# Designing an antibody Fv against a GntR-type helix-turn-helix protein

The target, an HTH gntR-type domain-containing protein from Streptomycetaceae: MAEYEWQRIARTIEEEIRSGRIPPGGALPGIVRLAEARGVADRTVRRALRDLRERGLIETLPHKGSFVVDPLPSTTAPEADQPSG

The starting Fv: VH: EVQLQESGPSLVKPSQTLSLTCSVTGDSVIRGSRSWIRKFPGNKLEYMGYITLSGNTDYHPSLKSRISITRDTSKNQHYLQLSSVTTEDTATYYCANESGSYWGEGTLVTVSA VL: DIVLTQSPATLSVTPGDSVSLSCRASQSVHDELHWYQQKSHESPRLLIKYADELASGIPSRFSGSGSGTDFTLSINSVETEDFGMYFCQQTELAPFTFGGGTKLEIK

Co-folded model of the target and the binder:
């Protein structure tokens, strides 16, 4: 199946995180700057960041932005929304 | 099955510190932020604050001088300390996970002389 | 702070009716708007996340719509178990805030 744009953005940011280009505790650019830099809509970046946050790779701090989690988790599966079968 | 449970005293005197513990059971993976929310008489909900996996906190501005949220990931617990309480702090206190998909049962705390 | 205004305050209906509950934000929250149900003596239950995503295990008669400042929770064919309080919550800007609630009650 084809990769959606938000999946590509999430994957490339994850690569930067895991390579250390954005180190643990490091700040990500804001949504507008990321969208501009990556040539995608703001909504696409917002969806990608949501994925990364649900997978425990980044955290968002009010009035400060999004930051790489310190320390990085060894595996990144989304936290369950509710118990499911 | 994942369960959250609040524990602590149900009655606290004015000027004392309210201390609550949230324990999570049935969950082998701890991720994301953990929060405290309270519901006042009259059905008003207030998001008190949260603590991230990395230990960073954010607090409601009206509580900032009196609130502390901490966590112990090895015990799968997080904690609320609210100092200098008044009768205005009487509420049902809930703990929850980041997405809001899991909430504790809630514990009524009454602040009374 | 972002104020969330819910209307109506009380909505009286007969089981089988379809209803819509409104939540209006004082400024844009994009899609960071979530809906909860709370019945008497129970904890809040997440129904809709991010304006329109149905939470896991929630019946398909619930749906959400809207973006920016105006949001709607819809219940198609209300069932007796649906009576209780409904709250919206925004997580766009700290402090995160809840609406004042809508009480859904039996007519």
């Amino acid at each position: 199946m084809a990769e959606y744009e938000w999946q590509r953005i999430a994957r490339t940011i994850e690569e930067e995180i895991r390579s250390g280009r954005i180190p643990p505790g490091g700040a990500l650019p804001g949504i507008v700057r990321l969208a501009e830099a990556r040539g995608v809509a703001d909504r696409t970046v917002r969806r990608a960041l949501r994925d990364l946050r649900e997978r425990g790779l980044i955290e968002t701090l009010p009035h400060k932005g999004s930051f790489v989690v310190d320390p990085l988790p060894s595996t990144t599966a989304p936290e369950a929304d509710q118990p499911s079968g | 099955e994942v369960q959250l449970q609040e524990s602590g005293p149900s009655l606290v005197k004015p000027s004392q510190t309210l201390s609550l513990t949230c324990s999570v059971t049935g969950d082998s993976v701890i991720r994301g932020s953990r929060s405290w929310i309270r519901k006042f008489p009259g059905n008003k909900l207030e998001y008190m604050g949260y603590i991230t996996l990395s230990g960073n906190t954010d607090y409601h501005p009206s509580l900032k001088s009196r609130i502390s949220i901490t966590r112990d990931t090895s015990k799968n617990q997080h904690y609320l300390q609210l100092s200098s309480v008044t009768t205005e702090d009487t509420a049902t206190y809930y703990c929850a996970n980041e997405s809001g998909s899991y909430w504790g049962e809630g514990t009524l705390v009454t602040v009374s002389a | 702070d972002i104020v969330l205004t819910q209307s109506p305050a009380t909505l009286s209906v007969t089981p089988g009716d379809s209803v819509s509950l409104s939540c209006r934000a004082s400024q844009s929250v994009h899609d960071e708007l979530h809906w909860y149900q709370q019945k008497s003596h129970e904890s809040p239950r997440l129904l809709i996340k991010y304006a329109d995503e149905l939470a896991s295990g929630i019946p398909s008669r619930f749906s959400g719509s809207g973006s920016g400042t105006d949001f709607t929770l819809s219940i198609n064919s209300v069932e007796t178990e649906d009576f209780g309080m409904y709250f919206c919550q925004q997580t766009e800007l700290a402090p995160f805030t809840f609406g004042g609630g809508t009480k859904l009650e039996i007519k």

Binder residues are labelled HC (heavy chain) or LC (light chain), and unlabelled residues belong to the target. Numbering is sequential along each chain.

In the starting model, CDR-H2 lies against the target strand E59–L61 and the loop residues P62 and D70. The light chain faces the helical arginines R46, R50 and R53, and both chains contact the target's C-terminal stretch. All structures and binding changes here are computed predictions, not measurements. Each trial modifies the working design, meaning the best one so far.

## 1. HC L53G + HC S54F

With HC L53G + HC S54F, predicted binding gets worse. Beforehand, both CDR-H2 residues hydrogen-bond to E59 through their backbones, and HC S54 adds bonds to E59 and the D70 backbone. The variant cannot be placed reliably. Phenylalanine replaces a small hydroxyl with a bulky ring and glycine adds flexibility, so either could unsettle the loop. Neither is kept.

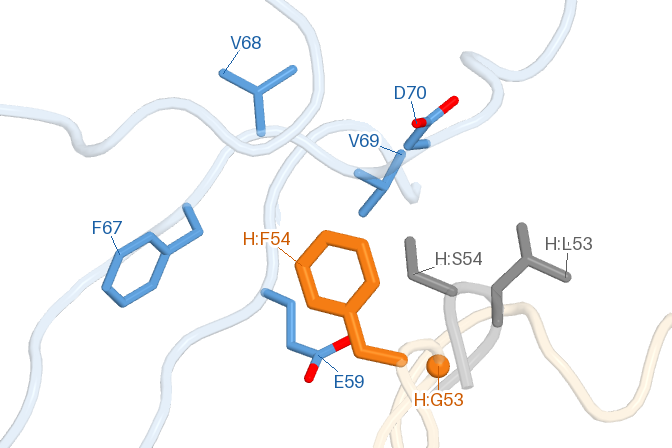
HC L53G + HC S54F near E59, V69 and D70, with old side chains gray, new ones orange and target residues blue. Throughout, dashed lines are the polar contacts of just the one model drawn; a bond that most other predictions lack is treated as absent in the text.

## 2. HC S99T

Consider HC S99T: predicted affinity is essentially unchanged. This CDR-H3 serine has no lasting target contact, whereas threonine rests against E54. Meanwhile, HC N97 loses its hydrogen bond to E79, so gain and loss may cancel. Serine stays.

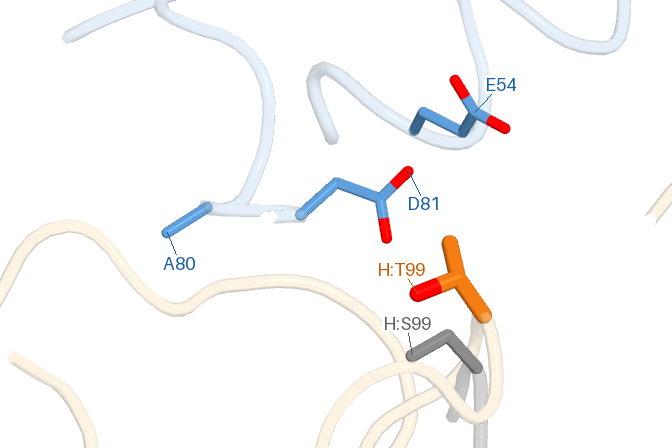
HC S99T with target E54, A80 and D81.

## 3. HC D58Y + HC S101E + LC H30V

Relative to the working design, HC D58Y + HC S101E + LC H30V makes a far better predicted binder, and all three are carried forward. HC Y58 lies against P62 as the aspartate did, but an aromatic face offers proline a broader nonpolar surface. In CDR-L1, LC V30 preserves the contact with R46. In CDR-H3, HC E101 gives up the serine's hydrogen bonds to the A80 and D81 backbones.

The pose shifts: HC L53 reaches G56 and V69, and LC E32 forms a salt bridge with R46. HC R34 and HC N97 release E79, and LC K49 releases D81, suggesting that these C-terminal contacts are dispensable. This trial alone cannot apportion credit.

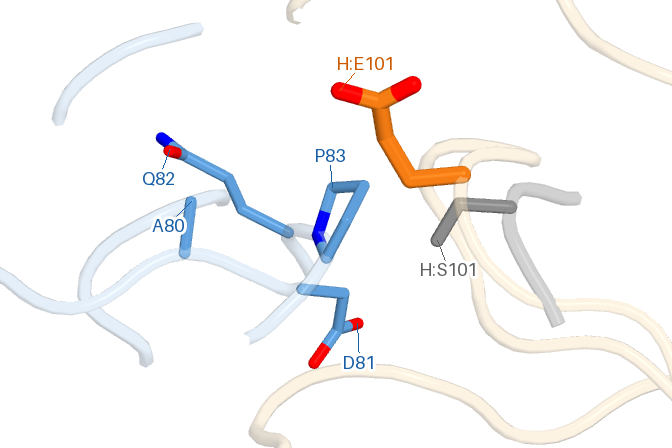
HC S101E beside target A80, D81, Q82 and P83.

## 4. HC S33N + HC E98D

If the binder undergoes HC S33N + HC E98D, its complex is expected to form less readily. HC position 33, in CDR-H1, has no stable target contact before or after. In CDR-H3, HC E98 grazes R53, a contact the shorter aspartate lacks. The pose shifts, but so small a contact change hardly explains the decline. The pair is dropped.

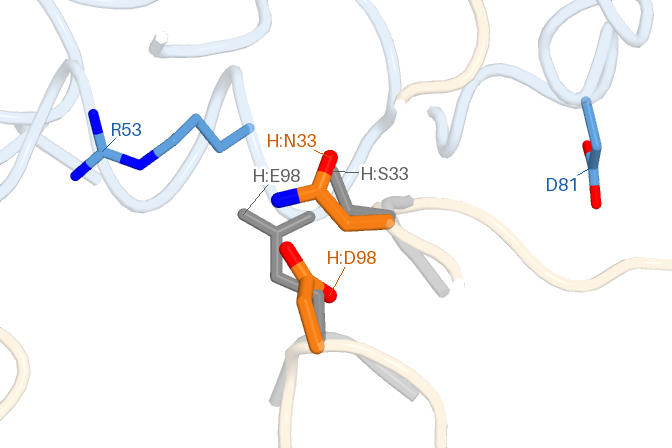
HC S33N + HC E98D with target R53 and D81.

## 5. LC A94G

The LC A94G variant's modelled grip is tighter than before. Alanine at this CDR-L3 position sits against P62; glycine instead makes a backbone hydrogen bond to H63, while LC F96 comes into contact with P62. Removing the methyl group plausibly lets the binder and target loops fit more closely. Glycine joins the working design.

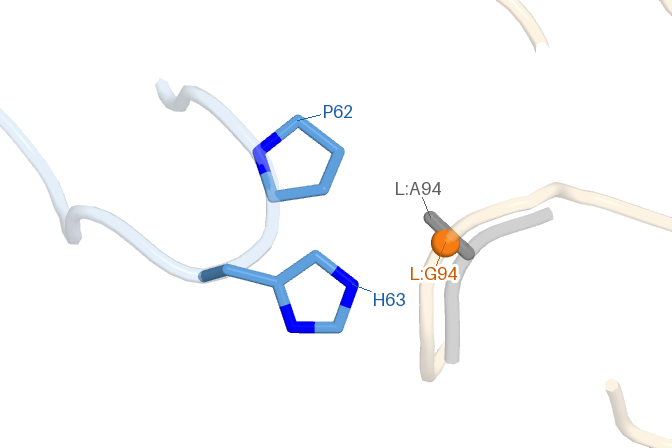
LC A94G beside target P62 and H63.

## 6. HC T52S + HC S54R + LC Y50D

When it comes to HC T52S + HC S54R + LC Y50D, predicted binding gets far worse. In the working design, HC T52 and HC S54 hydrogen-bond to E59, and LC Y50, in CDR-L2, lies against R50. The variant has no dependable pose and is discarded.

Arginine near E59 and aspartate near R50 look complementary in charge. However, arginine may be too long for the serine's niche, aspartate sacrifices an aromatic surface, and HC T52S removes a methyl group near E59. Their effects cannot be separated here.

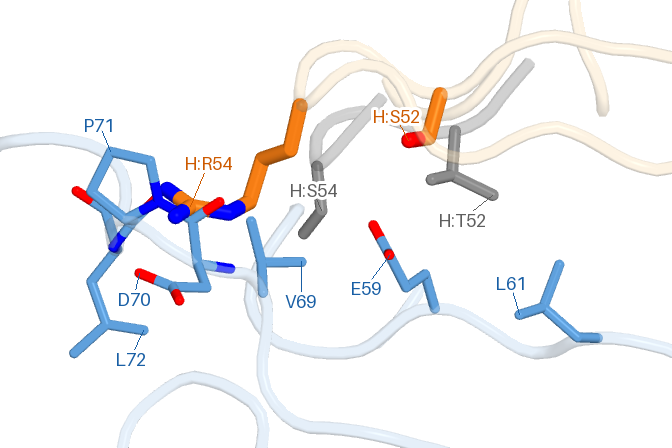
HC T52S + HC S54R, laid onto the earlier pose, near E59, L61, V69 and D70.

## 7. LC D31E

Consider LC D31E, which leaves computed affinity about where it was. The longer CDR-L1 acid trades a salt bridge with R50 for one with R43, and LC E32 loses its own bridge to R50. This arginine-rich surface seems to offer alternative partners of similar value. Aspartate is retained.

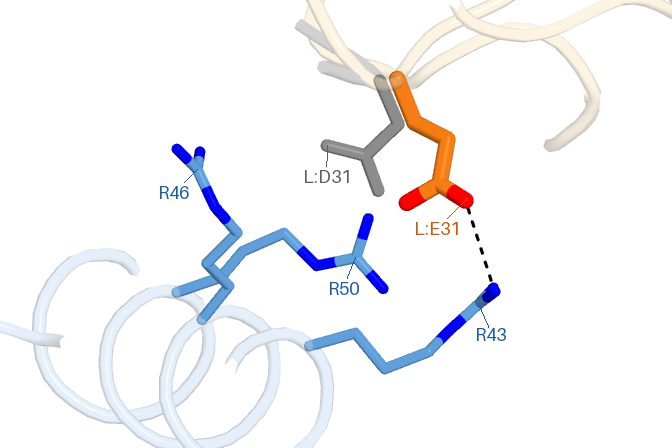
LC D31E among target R43, R46 and R50.

## 8. HC S54R + HC Y58Q

Relative to the working design, HC S54R + HC Y58Q makes a far poorer predicted binder. It removes both the hydroxyl serving E59 and D70 and the ring covering P62, and no trustworthy pose emerges. Each bulky replacement of HC S54 has accompanied a decline, although always alongside other substitutions. The working design stands.

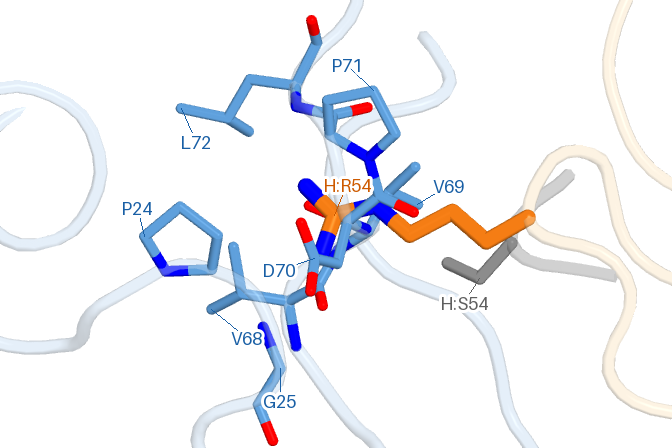
HC S54R, laid onto the earlier pose, near P24, G25, V69 and D70.

## 9. HC R31L + HC T52V + HC Y58H

If the binder takes on HC R31L + HC T52V + HC Y58H, the complex is predicted to form far less readily. Its geometry is uncertain, so only the old contacts offer clues. Leucine's side chain cannot reproduce the hydrogen bond from HC R31, in CDR-H1, to the R55 backbone. Valine matches threonine's shape but has no hydroxyl for E59, and histidine offers P62 a smaller, more polar ring. Any could contribute, and none is kept.

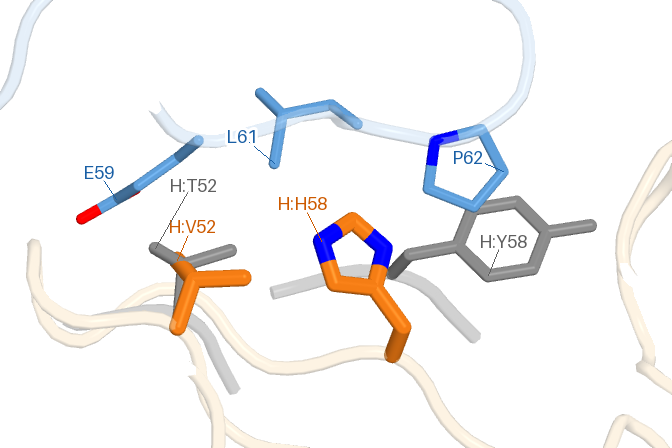
HC T52V + HC Y58H with target E59, L61 and P62.

## 10. HC Y58D

The HC Y58D variant's predicted grip is far looser than before. Aspartate still touches P62, but the pose shifts, and a new salt bridge between LC D52 and R43 does not compensate. This reversal isolates one substitution from trial 3 and shows that the tyrosine matters, probably because its ring covers proline better than a small charged group can. Tyrosine stays.

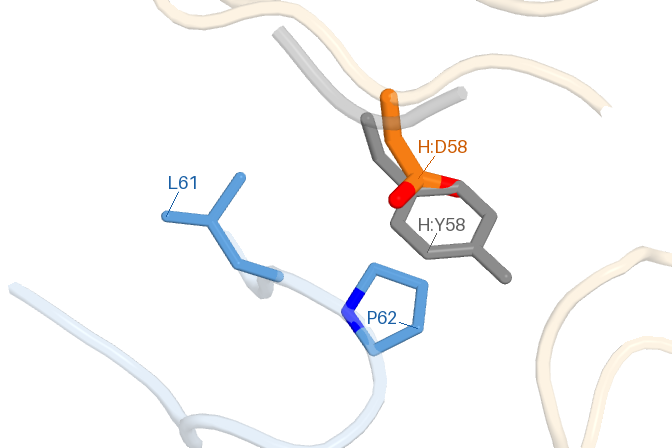
HC Y58D beside target L61 and P62.

## 11. HC L53P + LC L93D

With HC L53P + LC L93D, modelled binding gets better, and both are adopted. Proline gives up leucine's contact with G56 and backbone hydrogen bond to E59, but nestles against E59 and V69, perhaps stiffening CDR-H2 in a useful shape. In CDR-L3, LC D93 hydrogen-bonds to H63, where leucine had no regular partner. Elsewhere, HC T52 gains contact with L61, and LC E32 loses its bridge to R46. Either substitution, or both, could account for the gain.

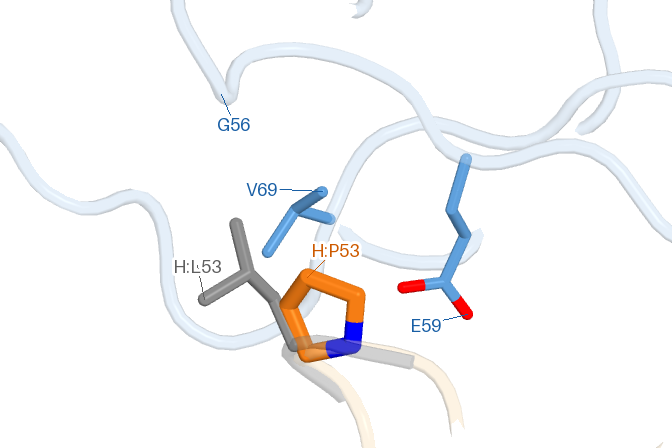
HC L53P with target G56, E59 and V69.

## 12. HC G55A + LC V30A + LC G94A

Consider HC G55A + LC V30A + LC G94A: predicted affinity is lowered. HC position 55, in CDR-H2, makes no lasting target contact either way, and LC A30 only brushes R46, which valine lay against. LC A94 returns to P62 at the expense of the H63 backbone bond. LC F96 loses P62, while HC Y50 and HC T52 lose L61. Trial 5 makes LC G94A a likely contributor, without clearing the others. All are dropped.

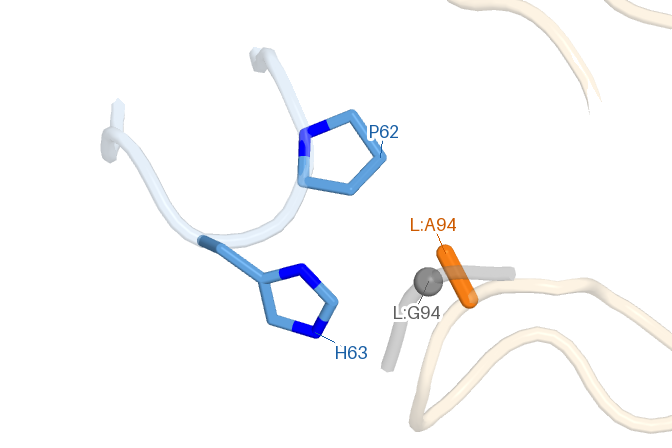
LC G94A beside target P62 and H63.

## 13. HC N56S

Relative to the working design, HC N56S makes a roughly equivalent predicted binder. Serine preserves this CDR-H2 position's contact with L61 but loses the hydrogen bond to E59. That bond appears expendable, perhaps because neighboring hydroxyls already satisfy the carboxylate. Asparagine remains.

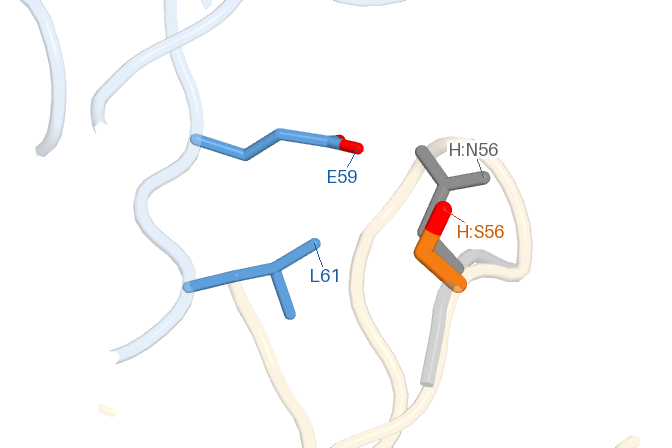
HC N56S with target E59 and L61.

## 14. HC I30T + LC V30A + LC D93N

If the binder undergoes HC I30T + LC V30A + LC D93N, the complex is expected to form about as readily. HC position 30, in CDR-H1, has no consistent target partner in either form. LC A30 maintains contact with R46 this time, while LC N93 loses the hydrogen bond to H63. Unless opposing effects cancel, neither the valine nor that bond is essential. The working design is unchanged.

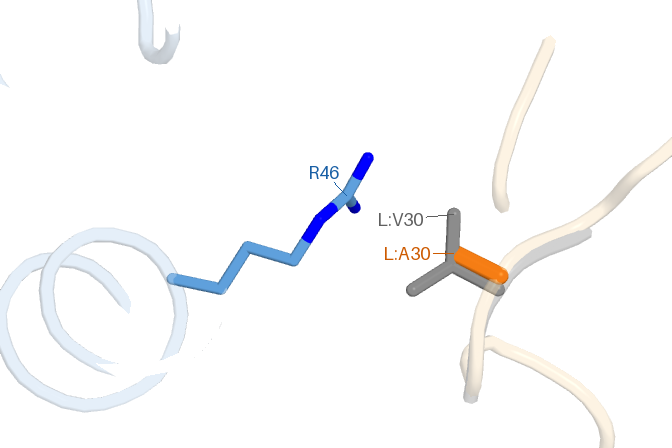
LC V30A beside target R46.

## 15. HC E98D

The HC E98D variant's computed grip is not appreciably tighter or looser. Glutamate lies along R53, and the shorter aspartate loses that contact at little apparent cost. This points toward HC S33N, or the combination, in trial 4, although the working design has changed since then. Glutamate is kept.

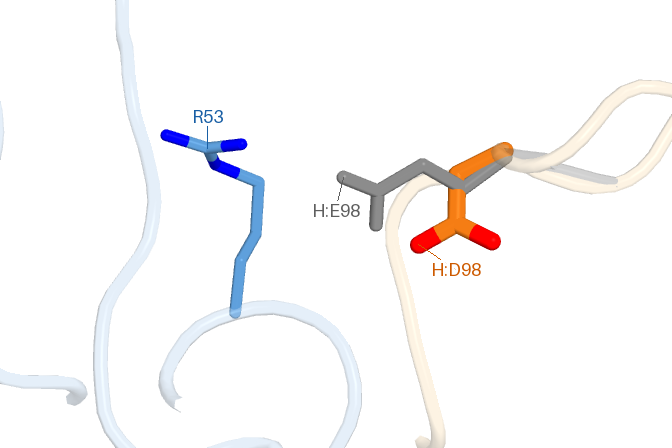
HC E98D with target R53.

## 16. HC T57I

When it comes to HC T57I, predicted binding stays about where it was. Both side chains only skim L61, so added hydrophobicity at this CDR-H2 position probably finds little target surface to bury. The substitution is not adopted.

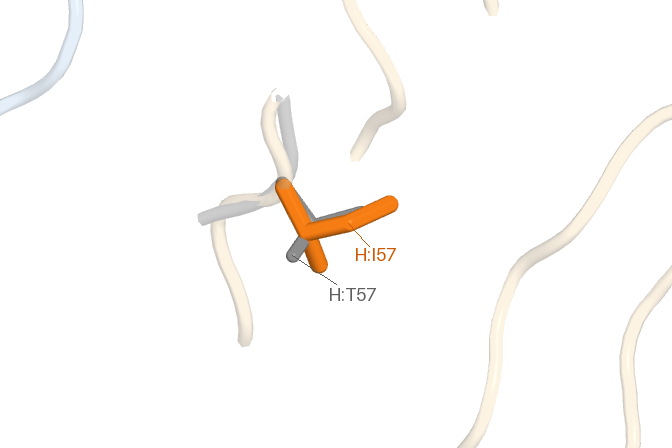
HC T57I, with no target residue close enough to be drawn.

## The resulting design and what the target wants

The best design comes from trial 11 and is predicted to bind far better than the start, with a confidently modelled interface. It carries HC L53P + HC D58Y + HC S101E + LC H30V + LC L93D + LC A94G.

Its sequence: VH: EVQLQESGPSLVKPSQTLSLTCSVTGDSVIRGSRSWIRKFPGNKLEYMGYITPSGNTYYHPSLKSRISITRDTSKNQHYLQLSSVTTEDTATYYCANESGEYWGEGTLVTVSA VL: DIVLTQSPATLSVTPGDSVSLSCRASQSVVDELHWYQQKSHESPRLLIKYADELASGIPSRFSGSGSGTDFTLSINSVETEDFGMYFCQQTEDGPFTFGGGTKLEIK

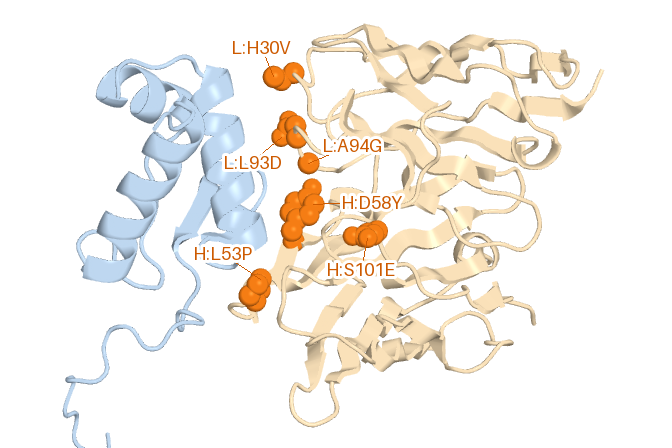
The whole final complex, with the target pale blue, the binder pale orange and side chains that differ from the start as orange spheres.

The predictions most clearly favor a close fit around P62 and H63: tyrosine at HC 58 and glycine at LC 94, each supported by a single substitution, with the rings of HC Y50 and LC F96 also meeting the proline. Around E59, they appear to favor small hydroxyl side chains at HC 52 and HC 54, though that evidence comes from combined substitutions. HC P53 and LC D93 are favored as a pair.

Along the basic helix, the model places acids opposite arginines: LC D31 and LC E32 pair with R50, which also lies against LC Y50, and LC E92 pairs with R46. The substitutions tried at LC 31, HC 56, HC 57 and HC 99 are tolerated, and the starting contacts with the C-terminal stretch appear unnecessary.

For predicted affinity, avoid losing the HC 58 tyrosine or restoring alanine at LC 94, and be wary of bulk at HC 54, even when its charge looks complementary.